# Fitting an antibody to a DUF768 protein

A phenylalanine juts from a helix of our target, a DUF768 domain-containing protein from Bradyrhizobium, offering an oily ring amid acidic neighbours. The binder facing it is an antibody Fv. Every structure and binding effect described here, however plausible, is a prediction rather than a measurement.

Target: MSTKVREFIDFWIENSIHAFDRIGAGGASQDVAELARRCIQMARDQGISERAINAEIGNLAEYIARELAAANKAETTRRQHEKGGRSEG

Starting design: VH: EVQLVQSGAEVKKPGASVKVSCKASGYNSKLKIMHWVRQAPGQGLEWIGGIMPLFGTAYYRRKFQGRVTMTADTSTSTVYMELSSLRSEDTAVYYCARNGDGKRGNGQAFAYWGQGTLVTVSS VL: DVQVTQSPSSLSASVGDRVTITCRSSQSLLDSTGYTYLSWYLHKPGKAPQLLIYDVSNRESGVPDRFSGSGSGTDFTLTISSLQPEDFATYYCLQSSFYTATFGQGTKVEIK

In silico complex, binder last:
Amino acid sequence: MSTKVREFIDFWIENSIHAFDRIGAGGASQDVAELARRCIQMARDQGISERAINAEIGNLAEYIARELAAANKAETTRRQHEKGGRSEG
Amino acid sequence: EVQLVQSGAEVKKPGASVKVSCKASGYNSKLKIMHWVRQAPGQGLEWIGGIMPLFGTAYYRRKFQGRVTMTADTSTSTVYMELSSLRSEDTAVYYCARNGDGKRGNGQAFAYWGQGTLVTVSS
Amino acid sequence: DVQVTQSPSSLSASVGDRVTITCRSSQSLLDSTGYTYLSWYLHKPGKAPQLLIYDVSNRESGVPDRFSGSGSGTDFTLTISSLQPEDFATYYCLQSSFYTATFGQGTKVEIK
Repeated sequence: MSTKVREFIDFWIENSIHAFDRIGAGGASQDVAELARRCIQMARDQGISERAINAEIGNLAEYIARELAAANKAETTRRQHEKGGRSEG
Repeated sequence: EVQLVQSGAEVKKPGASVKVSCKASGYNSKLKIMHWVRQAPGQGLEWIGGIMPLFGTAYYRRKFQGRVTMTADTSTSTVYMELSSLRSEDTAVYYCARNGDGKRGNGQAFAYWGQGTLVTVSS
Repeated sequence: DVQVTQSPSSLSASVGDRVTITCRSSQSLLDSTGYTYLSWYLHKPGKAPQLLIYDVSNRESGVPDRFSGSGSGTDFTLTISSLQPEDFATYYCLQSSFYTATFGQGTKVEIK
């Protein structure tokens, strides 16, 4: 159970979290509450309850917020390296 | 390095079935959606469907619903597409493709492609 | 279901030309989290398709900077700023989600 739940969470994060500076039409960071709702919906479709998710990682919205913050930080670092290269072009 | 290696070319008669395999090497591909795409002679790329190997859950383009089955064997990192009731119009090159890496941002794009499998349906 | 239409269906161009290809969807591609899953591919006969641009405007690793993508909502553009001999190919846009994907019909870029 915990292995299936952890694998689901890894799958969902891997495919759903996108850094702040990516194009969605609004150009804003993703909505954590909406991400959490979508995660729960997909988990339910795979037979995984919200209770099982919370047992594995704690509060889902807080987990998503941390993952999104990490992705945003990594993207900012990558863009700073790319800006250095693009400042000439 | 992620590589997708497909099974070899097939020649089939109308009414038969074909099962094409796609083996992924490298990264943890069971966390990635695997897609099947085809191109018939003189035609564009056409998405057939995709499978989530971890869950065994597949989603098909409506046109193929009822004729296509996608399965996965995560122990061998292999996915399969079976297309039944073949017609001459099913003659095409069939590709598998894998989603990219979410933290790189290309996680919904088809970042990796197999070499293609020619399926010829003729009498 | 989402329909995706490319324009033009084909074009003839010379090395060094600026080429513009458009992709239009029947529905907005902005998802509920504010993200747009629109990507562009290059396809040559006898080879597998190659990802060029993901998420509207981001170049895939190894793709030359003469390729750029733009757009939002329902209208998207791939631009090749100075066409090279290796760029003669068919180009596809793709809208994708967890559950479905739809290619445009393709744009063949031919040597003039």

Numbering runs sequentially along each chain, not by an antibody scheme. Each round builds on the best design so far and is compared with it; substitutions carry forward only where stated.

## The heavy-chain loops and their light-chain neighbours

Q: In round 1, what does heavy-chain p.Leu54His/p.Gly105Asp do? Leu54 rests against target Glu7 and Phe11, while Gly105 grazes target His18.

A: It is predicted to be strongly deleterious. No reliable complex emerges, but histidine may suit the Phe11 ring less than oily leucine does.

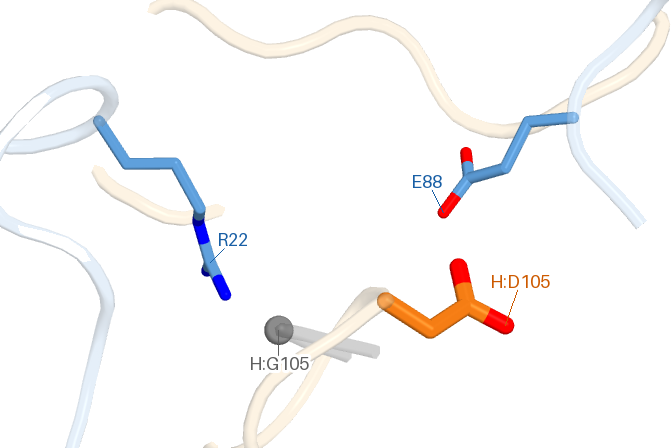
Heavy-chain p.Gly105Asp near target Arg22 and Glu88, with the old residue gray, the new orange and the target's blue. Dashes in these pictures mark polar contacts in a single prediction; only those that persist from model to model count as bonds in the text.

Q: How does round 2 fare with heavy-chain p.Phe55Leu/p.Lys103Arg and light-chain p.Leu30Val? Phe55 nestles against target Phe8, Phe11 and Gln46, Lys103 forms a salt bridge with target Glu67, and Leu30 has no lasting contact.

A: It ranks far lower, with no dependable placement. Lost aromatic packing is one possible cause.

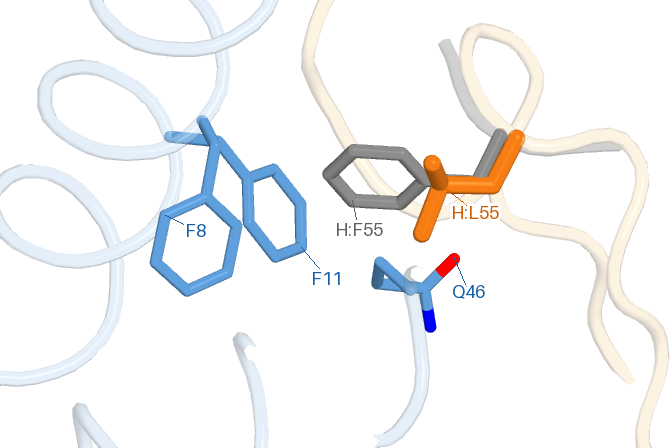
Heavy-chain p.Phe55Leu overlaid on the earlier pose, with target Phe8, Phe11 and Gln46.

Q: What if round 3 removes two charges through heavy-chain p.Asp101Ser and light-chain p.Asp31Asn? Asp101 sits near the like-charged target Glu14, and Asp31 pairs with target Arg38.

A: The predicted effect is negative. Both replacements merely brush those partners, suggesting that losing the salt bridge outweighs relieving the repulsion.

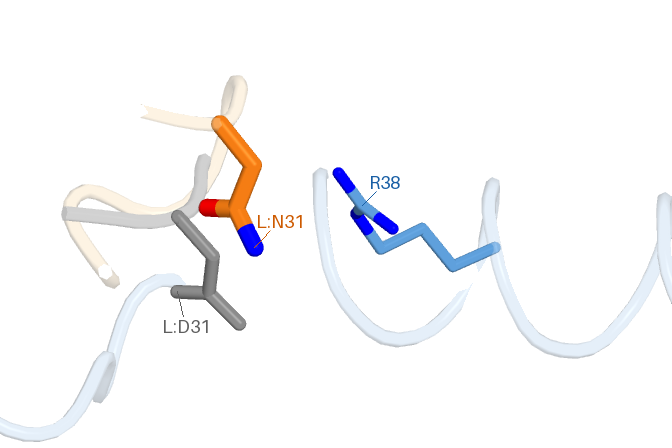
Light-chain p.Asp31Asn beside target Arg38.

Q: What follows from round 4's heavy-chain p.Phe55Gly and light-chain p.Thr36Asp? Phe55 covers target Phe8, Phe11 and Gln46; Thr36 has no steady partner.

A: The variant ranks much lower and its position is uncertain. Glycine has no side chain, so it probably leaves the target's rings uncovered.

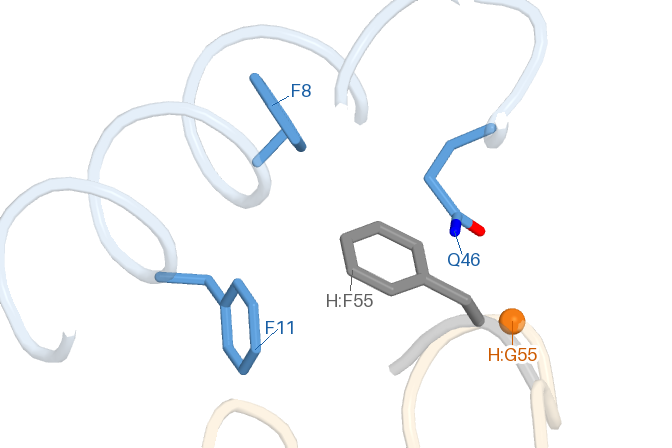
Heavy-chain p.Phe55Gly overlaid on the earlier pose, with target Phe8, Phe11 and Gln46.

Q: What about heavy-chain p.Leu54His/p.Gly105Gln in round 5? Again, Leu54 meets target Glu7 and Phe11, and Gly105 skims target His18.

A: This is predicted to be deleterious, with no trustworthy structure. The penalty is smaller than in round 1, so alongside His54, position 105 apparently tolerates glutamine better than aspartate.

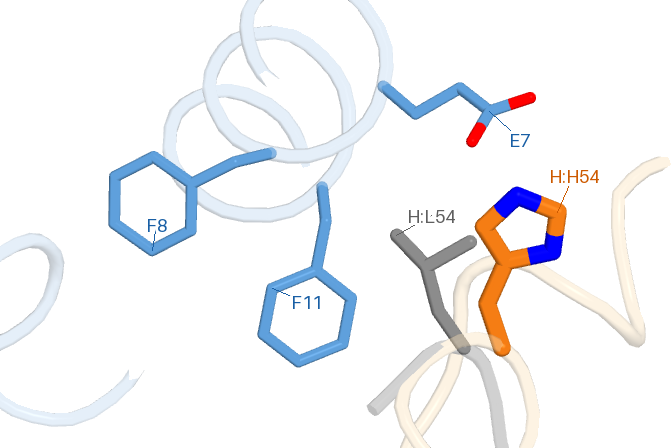
Heavy-chain p.Leu54His beside target Glu7, Phe8 and Phe11.

Q: Round 6 adds charges with heavy-chain p.Gly102Asp and light-chain p.Tyr99Lys. Gly102 grazes target Glu14, Ile17 and His18, and Tyr99 brushes target Met42 and Asp45. What happens?

A: The predicted effect is strongly negative. The geometry is unresolved, but aspartate could crowd this close approach and repel Glu14.

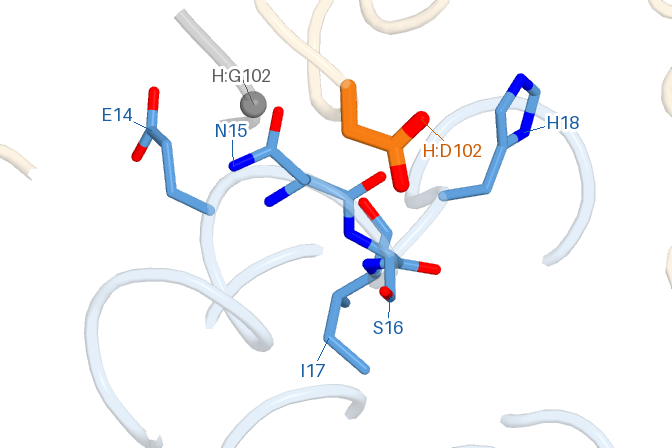
Heavy-chain p.Gly102Asp beside target Glu14 through His18.

Q: Where does round 7 land with heavy-chain p.Phe55Leu and light-chain p.Val56Ile? Phe55 lies against target Phe8, Phe11 and Gln46, while Val56 lacks a stable contact.

A: It ranks lower, without a convincing complex. In this arrangement, leucine may span the two target rings less well than phenylalanine.

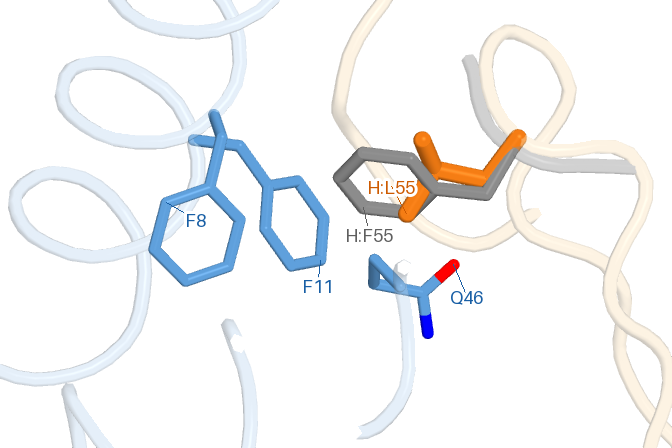
Heavy-chain p.Phe55Leu superimposed on the earlier pose, with target Phe8, Phe11 and Gln46.

Q: And round 8, with heavy-chain p.Phe55Met and light-chain p.Gly34Pro/p.Val56Trp? Only Phe55 steadily touches the target, at that same aromatic patch.

A: The combination is predicted to be highly deleterious, and no clear pose results. Flexible methionine may replace a ring poorly, or proline and tryptophan may distort their loops.

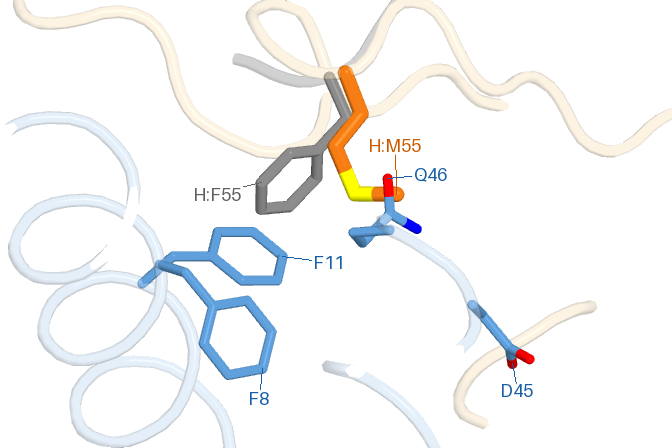
Heavy-chain p.Phe55Met overlaid on the earlier pose, with target Phe8, Phe11, Asp45 and Gln46.

## The light-chain edge and the aromatic patch

Q: What comes of round 9's heavy-chain p.Lys103Arg/p.Phe110Leu and light-chain p.Thr33Asn? Lys103 pairs with target Glu67, Phe110 has no regular contact, and Thr33 tucks among target Gln30, Glu34, Leu35 and Arg38.

A: It ranks far lower and cannot be placed reliably. Asparagine lacks threonine's methyl group and may fit that niche poorly, though either heavy-chain change could contribute.

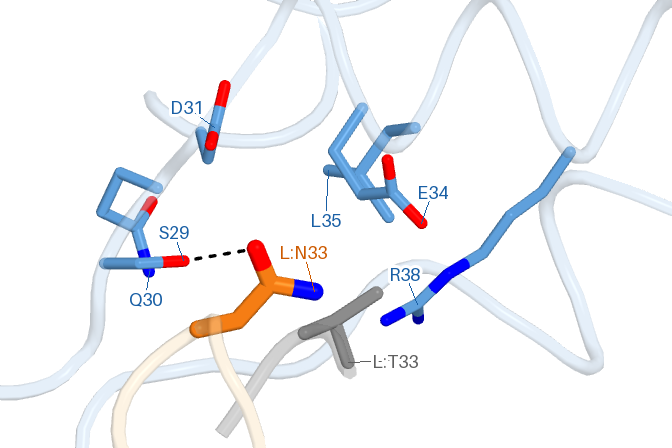
Light-chain p.Thr33Asn among target Gln30, Glu34, Leu35 and Arg38.

Q: Neither original residue in round 10's light-chain p.Gly34Leu/p.Arg59Asn holds a target contact. What is the effect?

A: It is predicted to be neutral. Neither replacement engages, but the pose shifts: light-chain Tyr35 gains packing against target Arg38 as light-chain Asp31 loses its salt bridge there. Such trades may cancel.

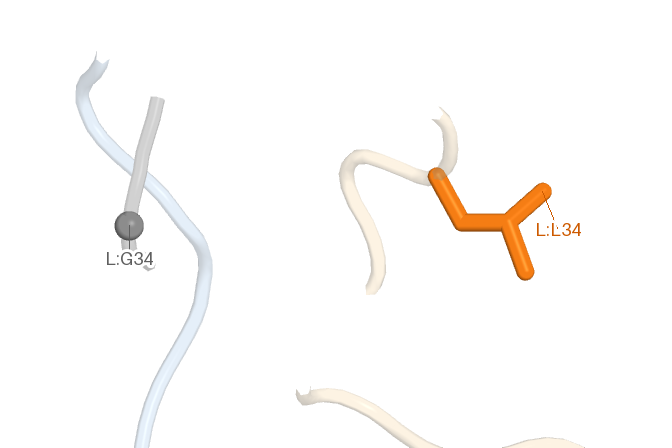
Light-chain p.Gly34Leu, with the old binder overlaid on the new pose.

Q: What comes of round 11's heavy-chain p.Met52Ile/p.Pro53Val and light-chain p.Tyr54Arg? Met52 leans on target Phe11 and Met42; the others have no steady partners.

A: It ranks higher, and all three substitutions carry forward. Ile52 keeps only Phe11, Val53 and Arg54 make no lasting contact, and heavy-chain Asn99 gains a hydrogen bond to target Asn15. Stiffer, branched isoleucine may seat the loop better, but its contribution is not isolated.

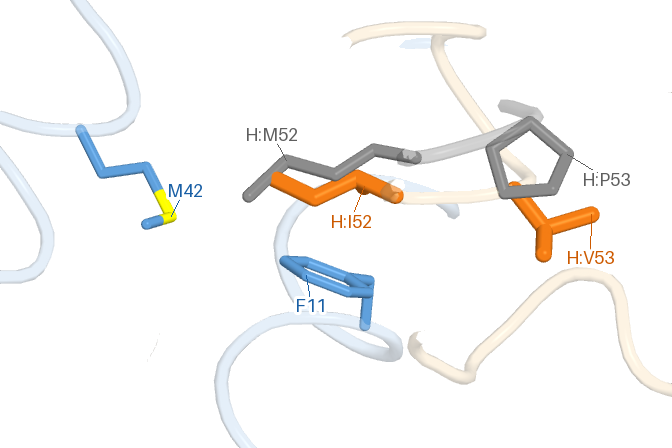
Heavy-chain p.Met52Ile/p.Pro53Val beside target Phe11 and Met42.

Q: How do heavy-chain p.Ile33Leu and light-chain p.Asn58Arg perform in round 12? Ile33 touches target Phe11, and Asn58 touches target Arg22.

A: The rank is essentially unchanged. Leu33 keeps Phe11, while Arg58 pairs with target Glu75 but approaches the like-charged Arg78. The pose shifts and heavy-chain Leu31 loses contacts, plausibly offsetting the gain.

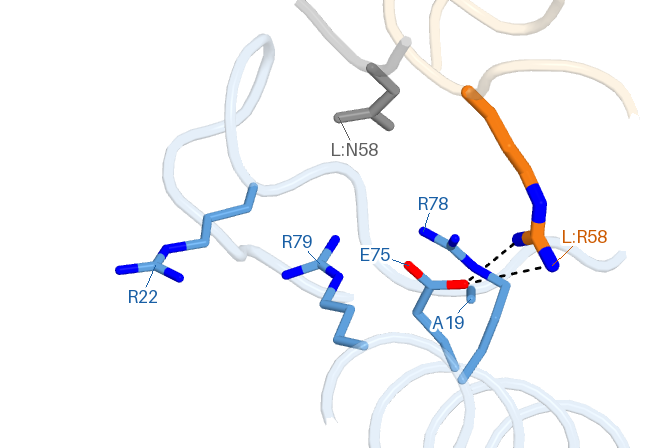
Light-chain p.Asn58Arg near target Arg22, Glu75 and Arg78.

Q: What does light-chain p.Gly34Phe/p.Ser57Leu do in round 13? Gly34 now skims target Ala28 and Ser29, and Ser57 lacks a stable contact.

A: The pair is predicted to be beneficial and is kept. Phe34 finds no steady partner, and Leu57 only grazes target Ile23. The benefit may come from a shifted pose, in which heavy-chain Tyr59 hydrogen-bonds to target Gln46, although the salt bridge to target Arg38 disappears.

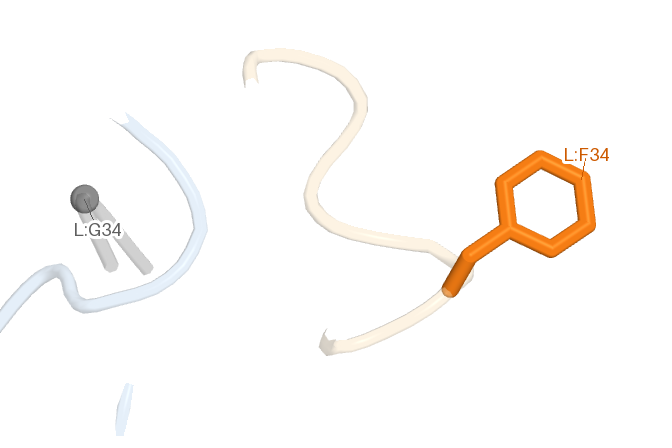
Light-chain p.Gly34Phe, with the old binder overlaid on the new pose.

## The loops around target Phe8 and Met42

Q: Round 14 brings heavy-chain p.Phe55Leu and light-chain p.Arg59Asp. Phe55 now rests only on target Phe8, and Arg59 has no regular partner. How does it compare?

A: The predicted effect is neutral. Leu55 meets target Glu7 and Phe8, and Asp59 stays unengaged. Leucine perhaps suffices here because the ring it replaces no longer spans both Phe8 and Phe11.

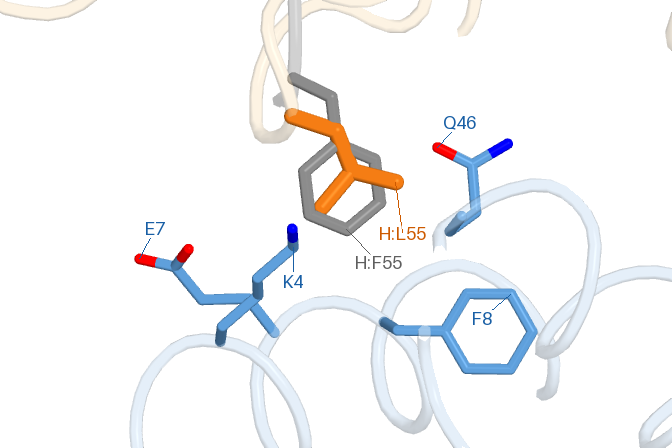
Heavy-chain p.Phe55Leu beside target Lys4, Glu7, Phe8 and Gln46.

Q: What about round 15's heavy-chain p.Lys103Arg and light-chain p.Ser32Gly/p.Tyr99Gly? Lys103 makes backbone hydrogen bonds with target Ile17 and Ala19. Ser32 hydrogen-bonds to target Glu34 and Arg37, and Tyr99 to target Asp45 while touching Met42.

A: The variant ranks lower. Arg103 keeps the backbone bonds and adds a salt bridge to target Glu67, but neither glycine holds a contact, which probably costs more.

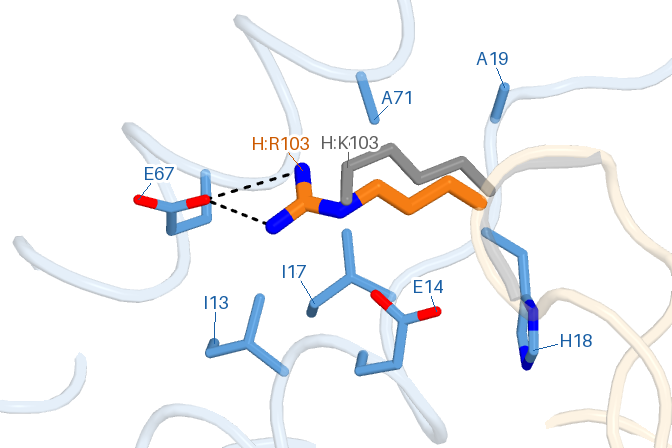
Heavy-chain p.Lys103Arg near target Ile17, Ala19 and Glu67.

Q: Where do heavy-chain p.Phe55Asp and light-chain p.Tyr99Trp take round 16? Phe55 contacts target Phe8, and Tyr99 engages target Met42 and Asp45.

A: They are predicted to be strongly deleterious, leaving no credible placement. Aspartate likely suits the oily patch poorly, and tryptophan lacks tyrosine's hydrogen-bonding hydroxyl.

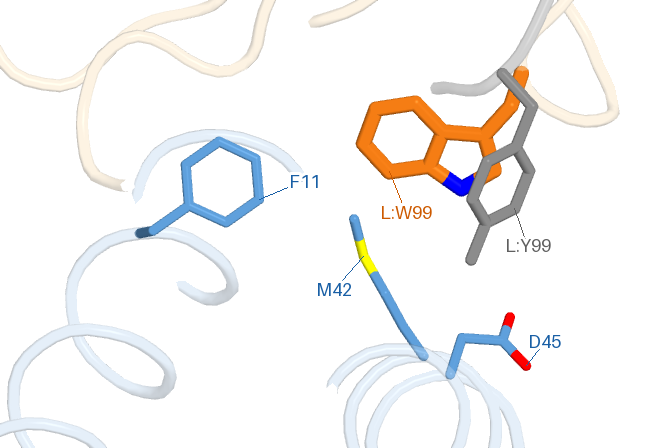
Light-chain p.Tyr99Trp overlaid on the earlier pose, with target Phe11, Met42 and Asp45.

Q: Round 17 combines heavy-chain p.Ser29Phe with light-chain p.Phe34Gly, a return to the starting glycine. Neither outgoing residue steadily touches the target. What happens?

A: The predicted effect is positive, and both are kept. Neither newcomer holds a contact, but the pose shifts: heavy-chain Leu54 and Phe55 regain target Phe11, and heavy-chain Lys32 hydrogen-bonds to target Asn15, while the bond from heavy-chain Tyr59 is lost. An indirect effect on loop shape seems plausible.

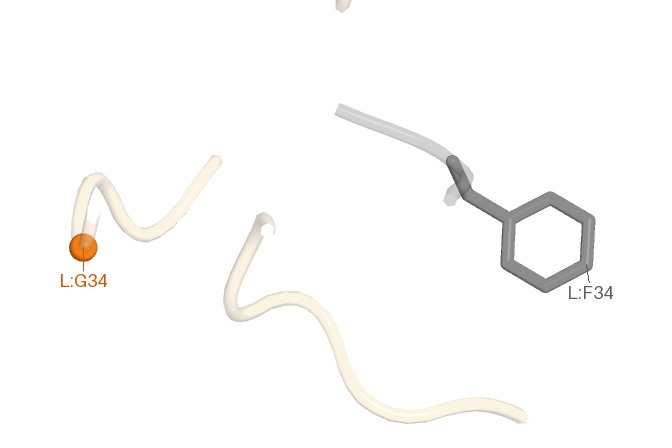
Light-chain p.Phe34Gly, with the old binder overlaid on the new pose.

## The whole interface

Round 17 gives the best design overall, ranking far higher than the start, with a confidently predicted interface. It carries heavy-chain p.Ser29Phe/p.Met52Ile/p.Pro53Val and light-chain p.Tyr54Arg/p.Ser57Leu. In this model, light-chain Arg54 forms a salt bridge with target Glu75, despite nearby target Arg79, and light-chain Leu57 rests on target Ala25.

Final design: VH: EVQLVQSGAEVKKPGASVKVSCKASGYNFKLKIMHWVRQAPGQGLEWIGGIIVLFGTAYYRRKFQGRVTMTADTSTSTVYMELSSLRSEDTAVYYCARNGDGKRGNGQAFAYWGQGTLVTVSS VL: DVQVTQSPSSLSASVGDRVTITCRSSQSLLDSTGYTYLSWYLHKPGKAPQLLIRDVLNRESGVPDRFSGSGSGTDFTLTISSLQPEDFATYYCLQSSFYTATFGQGTKVEIK

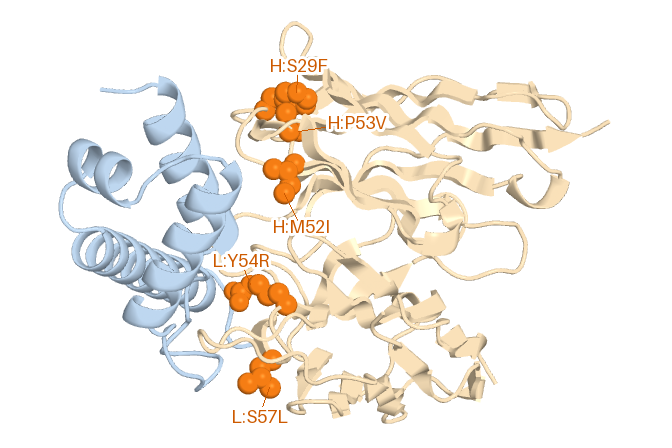
The final complex, target pale blue and binder pale orange, with side chains that differ from the start as orange spheres.

The predictions favor a hydrophobic cover for target Phe11, built from heavy-chain Leu31, Ile33, Ile52, Leu54 and Phe55 with light-chain Phe98. Phenylalanine is the safest choice at heavy-chain position 55; leucine is tolerated only in a pose where that position has left Phe11.

Around this core, they favor complementary charges: heavy-chain Lys30, Lys32 and Lys103 facing target Glu7, Glu14 and Glu67, and light-chain Asp31 facing target Arg38. Polar side chains supply hydrogen bonds, from heavy-chain Asn99 and Gln108 to target Asn15, and from the small light-chain Ser32 and Thr33 to target Glu34 and Gln30. Glycine at heavy-chain position 102 lets the two backbones meet.

Because substitutions come in groups, individual blame remains an inference. Still, the predictions argue against histidine at heavy-chain position 54, glycine or aspartate at 55, aspartate at 102 or 105, and stripping the side chains from light-chain Ser32 and Tyr99.